# Side-chain swaps in an antibody Fv against an EfeO-type cupredoxin-like protein

The target is an EfeO-type cupredoxin-like domain-containing protein from an Actinomycetota bacterium.

Target sequence: MFFVATRATLNISSTAFDKSRIVIARNGVLTIRNADRKPYVLTIGATPLTVRAKSSASLRLPQKGTFSIVCAKWPSLVATVVVK

Starting Fv, numbered sequentially along each chain: VH: QVQLVQSGAEVKKPGSSVKVSCKASGGTFSDYTFGWVRQAPGQGLEWVGSVKAEDGETNYARKFQGRVTITADKSSNIAYMELTSLRFEDTAVYYCARNDPLPLGQFWVLIDDVFAVWGQGTTVTVSS VL: QSALTQPPSASGSPGQSVTISCTGTYNDIEYVEVVSWYQQHAGKVPKLMIFEDSFRPSGVPDRFSGSKSGNTASLTVSGLQAEDEADYYCSSDEDNTGRLVFGGGTKLTVL

Structure prediction before any mutation:
């Protein structure tokens, strides 16, 4: 029996995500942790979110879909979250 | 509903220590970051430090580095701030505060050190 | 070490708009500091009014708006009402250290 994770973590270090793709359940919680000493303004779908230096932010994802995670200033920061 | 209930007022002598508690209810304690913010009489807000309840990771204002210890006890749902080597200028109201889910576009977000929930404050008076 | 500078006071008459500034120092042009705003009525605990520079928590009226340009954030209170009389504080990252800092506060008086 397979199940979809209800919690997942995406880590930033050295201006890079540790994963390029995350699959999470509807209403699951994605935590983005920033180990770098600079902030990142991410766009998740169409929504901006700042993850401060040495800090974290979590998102609860209530709707099914596929959402890009991108950073305009740092194009190497790209990932996809799939909400099932 | 989310509440932060702090321990009662303290009167301390210079050179001593104080430990203020902050009992949290509502939500899963380990999901949150707890901050401590103080306010001296007639003065503004001053961040003392924060702790992530999940792993106990702390971050302290430079001014308090070496004199403050902030902890979170997952078993009791209590956050603590201990301040040592008290001085007269440490007289203040000490608030605990916590992040809370906030709506941002189509998501709910929890952002470290964005303090949506506040305790009632604990008055600490340092006098001889 | 970076500081957040706010005017110590601001005032306006009912129905007017008032803007409170919060100015920081960047040590690197590549970084963007994000700002939150807090309201504190006399004798009360602080209340979060704005986060992520310009977003409101549920229950905060839309006459409170935030913006940021360069190293200056602004809180604008439009349609000023008597209950808006309070102290207002900005907060942000202290020079990308991961440490939080508050501005010195602005006492808003409604005339």
């Amino acid at each position: 029996m397979f199940f979809v994770a209800t919690r997942a973590t995406l880590n930033i270090s050295s201006t890079a995500f540790d994963k390029s793709r995350i699959v999470i359940a509807r209403n699951g919680v994605l935590t983005i942790r920033n180990a770098d000493r600079k902030p990142y303004v991410l766009t998740i779908g169409a929504t901006p979110l700042t993850v401060r230096a040495k800090s974290s932010a979590s998102l609860r994802l209530p709707q099914k879909g596929t959402f890009s995670i991108v950073c305009a200033k740092w194009p190497s920061l790209v990932a996809t979250v799939v909400v099932k | 509903q989310v509440q932060l209930v702090q321990s009662g007022a303290e009167v301390k002598k210079p050179g001593s220590s104080v430990k203020v508690s902050c009992k949290a209810s509502g939500g899963t304690f380990s999901d949150y970051t707890f901050g401590w913010v103080r306010q001296a009489p007639g003065q503004g807000l001053e961040w003392v430090g924060s702790v992530k309840a999940e792993d106990g990771e702390t971050n302290y204002a430079r001014k308090f580095q070496g004199r403050v210890t902030i902890t979170a006890d997952k078993s009791s749902n209590i956050a603590y701030m201990e301040l040592t080597s008290l001085r007269f200028e440490d007289t203040a109201v000490y608030y605990c505060a916590r992040n809370d889910p906030l709506p941002l576009g189509q998501f709910w977000v929890l952002i470290d050190d964005v303090f949506a929930v506040w305790g009632q404050g604990t008055t600490v008076t340092v006098s001889s | 070490q970076s500081a957040l500078t706010q005017p110590p006071s601001a005032s306006g008459s009912p129905g007017q708009s008032v803007t409170i500034s919060c100015t920081g120092t960047y040590n690197d042009i590549e970084y963007v500091e994000v700002v939150s705003w807090y309201q504190q009525h006399a004798g009360k605990v602080p209340k979060l009014m704005i986060f992520e520079d310009s977003f409101r928590p549920s229950g905060v009226p839309d006459r409170f708006s935030g913006s940021k340009s360069g190293n200056t954030a602004s809180l604008t209170v439009s349609g000023l009402q008597a209950e808006d009389e309070a102290d207002y504080y900005c907060s942000s990252d202290e020079d990308n250290t991961g440490r939080l800092v508050f501005g010195g506060g602005t006492k808003l008086t409604v005339l």

All structures and outcomes here come from computation, and none is an experimental measurement.

## Trial 1: VH W108D

VH W108, in CDR-H3, rests against target R60 and shares a backbone hydrogen bond with it. The swap is predicted to bind better and becomes the baseline. Aspartate keeps both interactions and adds a salt bridge, so an opposite charge probably suits this arginine more than a large ring does.

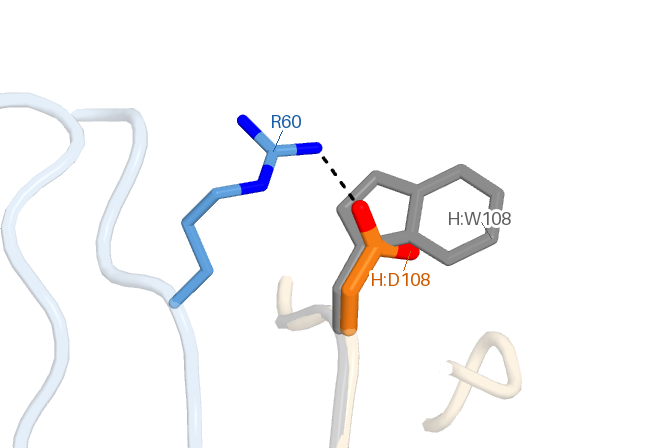
VH W108D beside target R60, with the old side chain gray, the new one orange and target residues blue. Throughout, dashed lines are the polar contacts of just the one model drawn; the text counts only contacts that most of the models share.

## Trial 2: VH Q106L/VL D93Y

VH Q106 lies against target F67, while VL D93 only grazes target R52 and A53. Predicted binding is about the same, so neither swap is kept. Leucine leaves F67, tyrosine settles against R52, and VL E52 loses hold of target T50. Gains and losses may cancel.

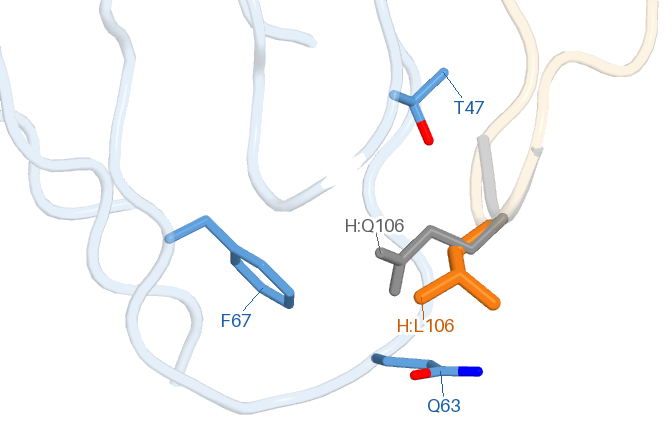
VH Q106L with target T47, Q63 and F67.

## Trial 3: VH D108Y

The baseline's VH D108 forms a salt bridge with target R60. With tyrosine, the design is predicted to bind worse, and aspartate stays. The packing and backbone hydrogen bond survive, but the charge pair is gone. Both aromatics trail aspartate here, which points to charge as the useful feature.

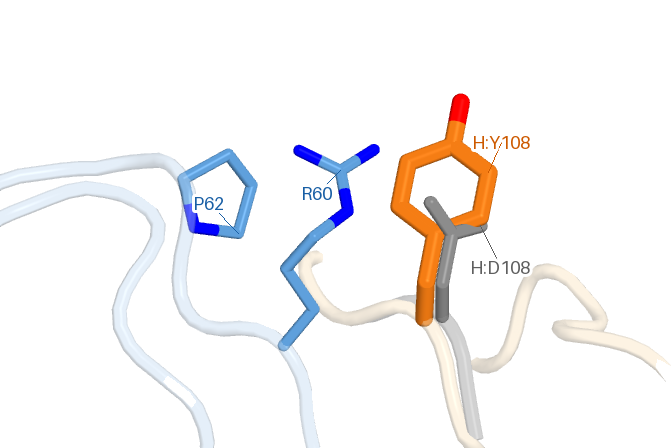
VH D108Y with target R60 and P62.

## Trial 4: VL G98Q

VL G98, in CDR-L3, brushes target R52, A53 and K54. Glutamine is predicted to bind worse and is dropped. It packs against K54 and hydrogen-bonds to its backbone, but VH D112 loses a backbone hydrogen bond to target S56, and VL V34 leaves R52. Accommodating the long side chain may disturb neighboring contacts.

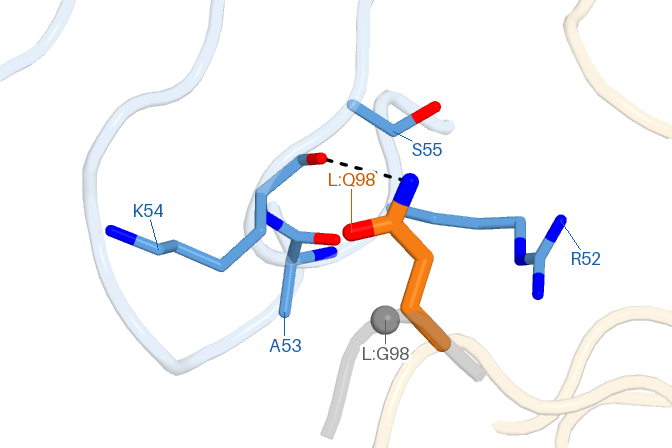
VL G98Q with target R52, A53, K54 and S55.

## Trial 5: VL L100E

VL L100 makes only faint contact with target R52. Predicted binding hardly changes, and the baseline stands. Glutamate forms a salt bridge with R52 while VH D113 loses its own, so the arginine seems simply to trade partners.

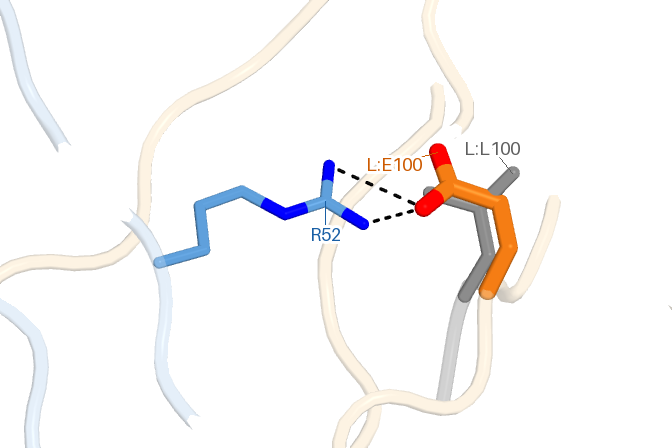
VL L100E beside target R52.

## Trial 6: VH D113I

VH D113, in CDR-H3, is the baseline's salt-bridge partner for target R52. The swap is predicted to bind far worse and is discarded. Isoleucine touches R52 but cannot balance its charge. VH I111 also leaves target L49, and VH D112 loses hydrogen bonds to the backbone of target S56. Unlike in trial 5, no replacement salt bridge appears, which together with the loosened loop may explain the drop.

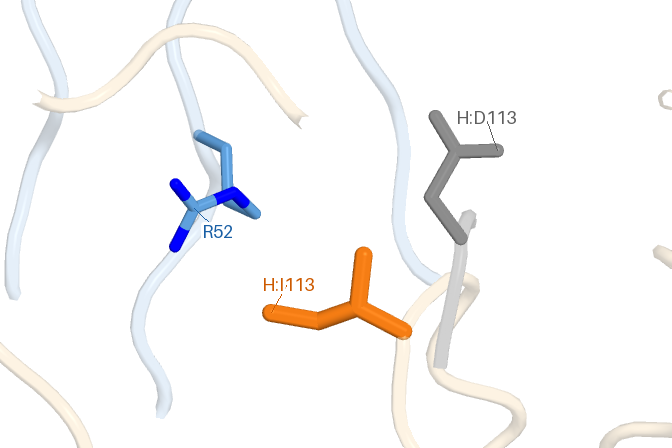
VH D113I beside target R52.

## Trial 7: VL N96F

VL N96, in CDR-L3, sits against target P39. The prediction is essentially level, so asparagine stays. Phenylalanine touches the same proline, and its ring apparently finds nothing more to grip.

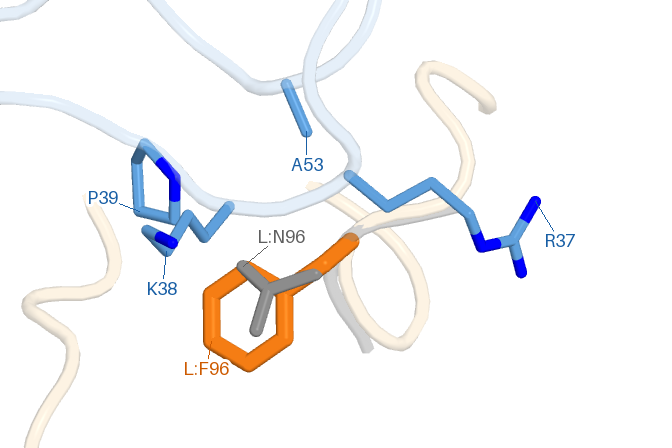
VL N96F with target R37, K38, P39 and A53.

## Trial 8: VH E57D/D112P

VH E57, in CDR-H2, has no lasting target contact. VH D112, in CDR-H3, leans on target S56 and hydrogen-bonds to its backbone. The pair is predicted to bind better, and both swaps enter the baseline.

VH D57 still makes no steady contact. VH P112 keeps the S56 packing and gives up the hydrogen bonds there, while its backbone bonds to target R52. Proline may stiffen the loop in a favorable shape, but neither swap is tested alone, so the credit cannot be assigned.

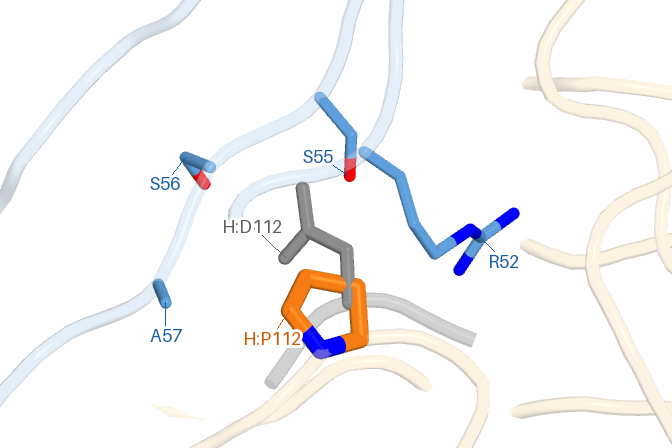
VH D112P with target R52, S55, S56 and A57.

## Trial 9: VL D93L

In the new baseline, VL D93 packs against target R52. Leucine leaves predicted binding about where it was and is not adopted. It keeps that contact, and VL E52 gains a salt bridge to the arginine. Together with trial 2, this suggests that VL position 93 need not be acidic.

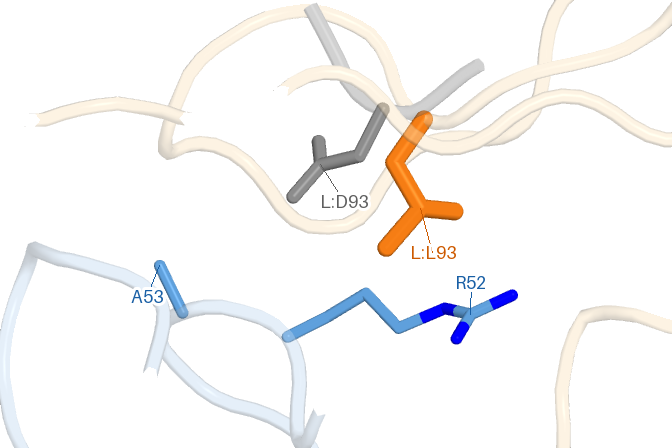
VL D93L with target R52 and A53.

## Trial 10: VL F55W

VL F55, in CDR-L2, rests on target P48. The swap makes no real difference to predicted binding and is set aside. Tryptophan holds no steady contact, while VL E52 regains packing against target T50. The P48 contact looks dispensable.

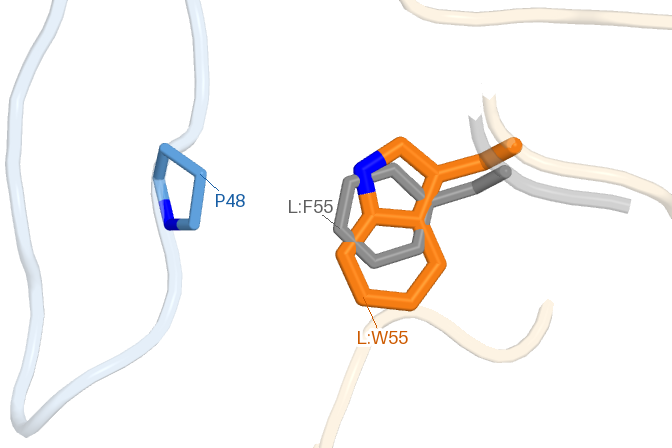
VL F55W near target P48.

## Trial 11: VL V34N

VL V34, in CDR-L1, lies against target T50. Asparagine is predicted to bind worse, so valine remains. The amide hydrogen-bonds to T50 and touches both it and target R52, so the contacts alone do not explain the loss. One possibility is that shielding a polar group from water costs more than the new bond returns.

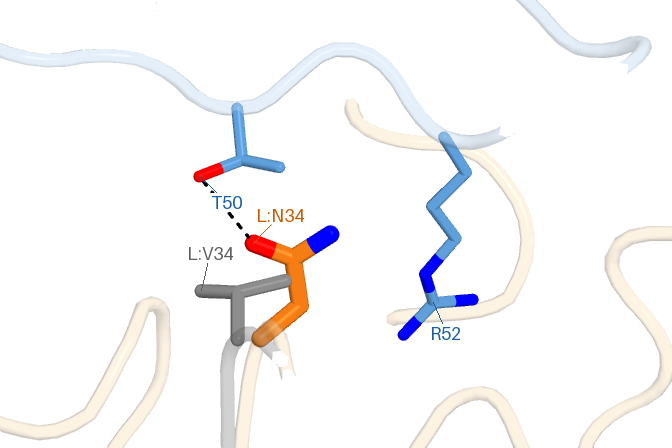
VL V34N with target T50 and R52.

## Trial 12: VL E52W/N96E

VL E52, in CDR-L2, touches target L49 and hydrogen-bonds to the backbone of target T50. VL N96 now only skims target R37 and A53. This pair is predicted to bind far worse, and neither swap survives.

Tryptophan covers L49 and T50 without the hydrogen bond, and VH L104 and V109 both lose contact with L49. VL E96 remains marginal. The ring may be crowding out CDR-H3, though the paired swaps leave the cause unproven.

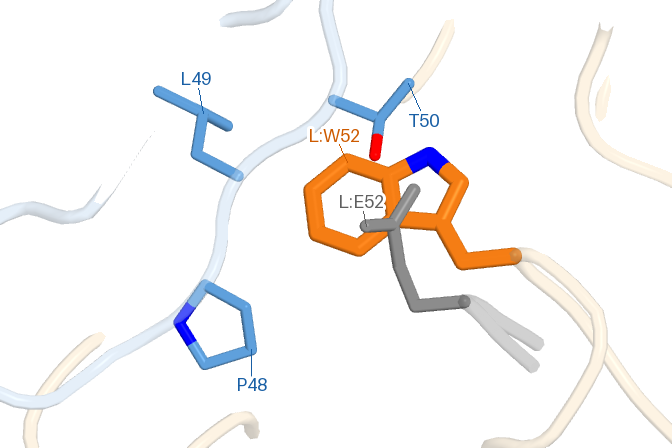
VL E52W with target P48, L49 and T50.

## Trial 13: VH P101W

VH P101, in CDR-H3, has no consistent contact with the target. Tryptophan is predicted to bind better and joins the baseline. It reaches target V29, S58, L59 and R60, all on strands, with no other contact lost. The ring probably covers surface that proline leaves unused, though removing proline could also change the loop's shape.

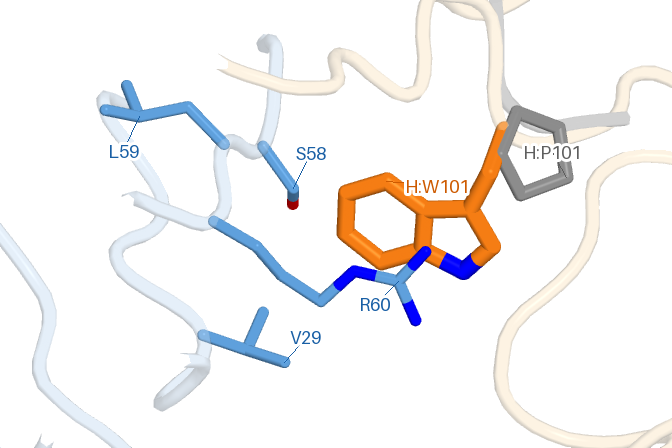
VH P101W with target V29, S58, L59 and R60.

## Trial 14: VL G98V

VL G98 has no steady target contact in this baseline. Valine comes out roughly even in predicted binding, and glycine is retained. The new side chain merely brushes target A53, K54 and S55. It may be short enough to avoid the disturbance seen with glutamine, although the baselines differ.

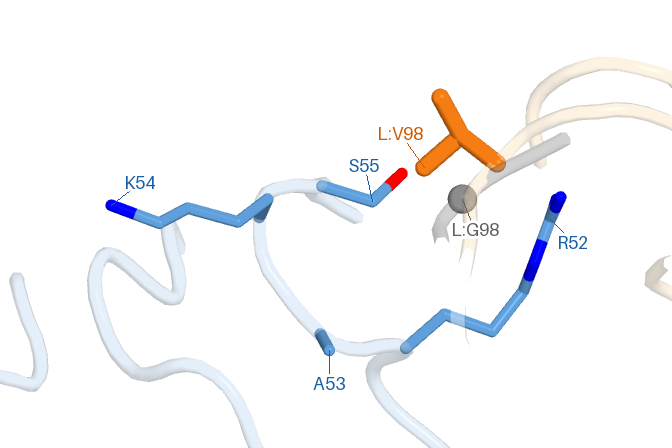
VL G98V with target R52, A53, K54 and S55.

## Trial 15: VL Y31W

VL Y31, in CDR-L1, lightly touches target P39. Predicted binding is again little changed, and tyrosine stays. Tryptophan only grazes P39 and target K73, probably too loosely to matter.

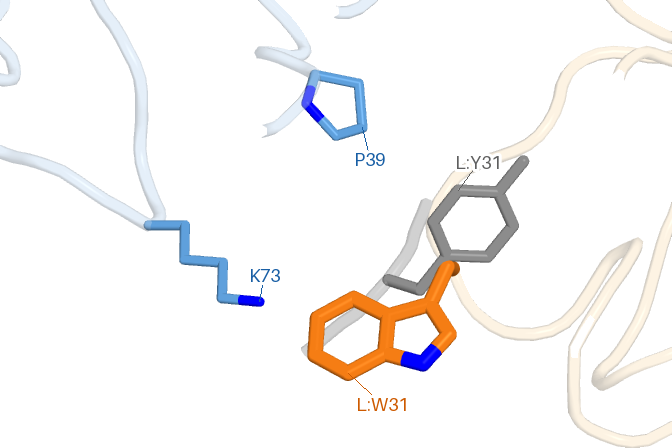
VL Y31W with target P39 and K73.

## The resulting design

The best design is the baseline from trial 13, carrying VH E57D/P101W/W108D/D112P. It is predicted to bind far better than the starting Fv, and its interface is modelled with confidence.

Final sequence: VH: QVQLVQSGAEVKKPGSSVKVSCKASGGTFSDYTFGWVRQAPGQGLEWVGSVKAEDGDTNYARKFQGRVTITADKSSNIAYMELTSLRFEDTAVYYCARNDWLPLGQFDVLIPDVFAVWGQGTTVTVSS VL: QSALTQPPSASGSPGQSVTISCTGTYNDIEYVEVVSWYQQHAGKVPKLMIFEDSFRPSGVPDRFSGSKSGNTASLTVSGLQAEDEADYYCSSDEDNTGRLVFGGGTKLTVL

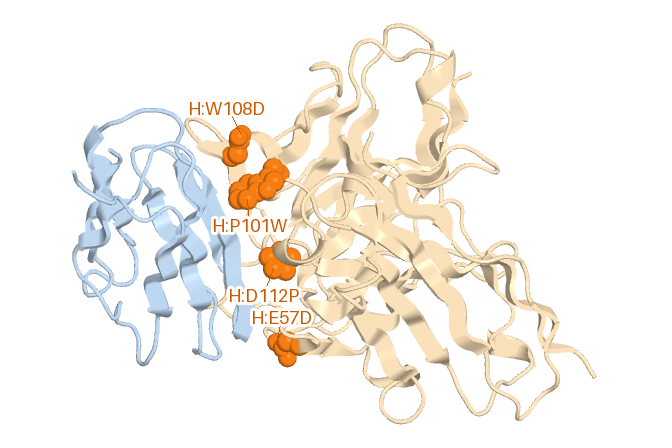
The whole final complex, with the target pale blue, the binder pale orange and side chains that differ from the start as orange spheres.

## What this target wants from a binder

The predictions favor an interface carried by CDR-H3, with the backbones of VH D108 and L110 hydrogen-bonded to target R60 and S58. Nonpolar VH L104, F107, V109 and I111 cover the patch formed by target I44, T47, L49, L59 and L61, though these binder residues are never varied. A large aromatic suits VH 101, and proline at VH 112 is favored in combination with VH D57.

Acids are favored near the target's arginines. VH D108 pairs with R60, and the untested VH D31 pairs with R7. Aspartate is also strongly preferred to isoleucine at VH 113, although its salt bridge to target R52 is absent from the final model.

On VL, the predictions favor a small nonpolar residue at 34 and, less certainly, glutamate at 52, both facing target T50. They argue against aromatics at VH 108, glutamine at VL 98 and bulk that may displace CDR-H3 from target L49. Larger rings at VL 31, 55 and 96 bring no predicted gain.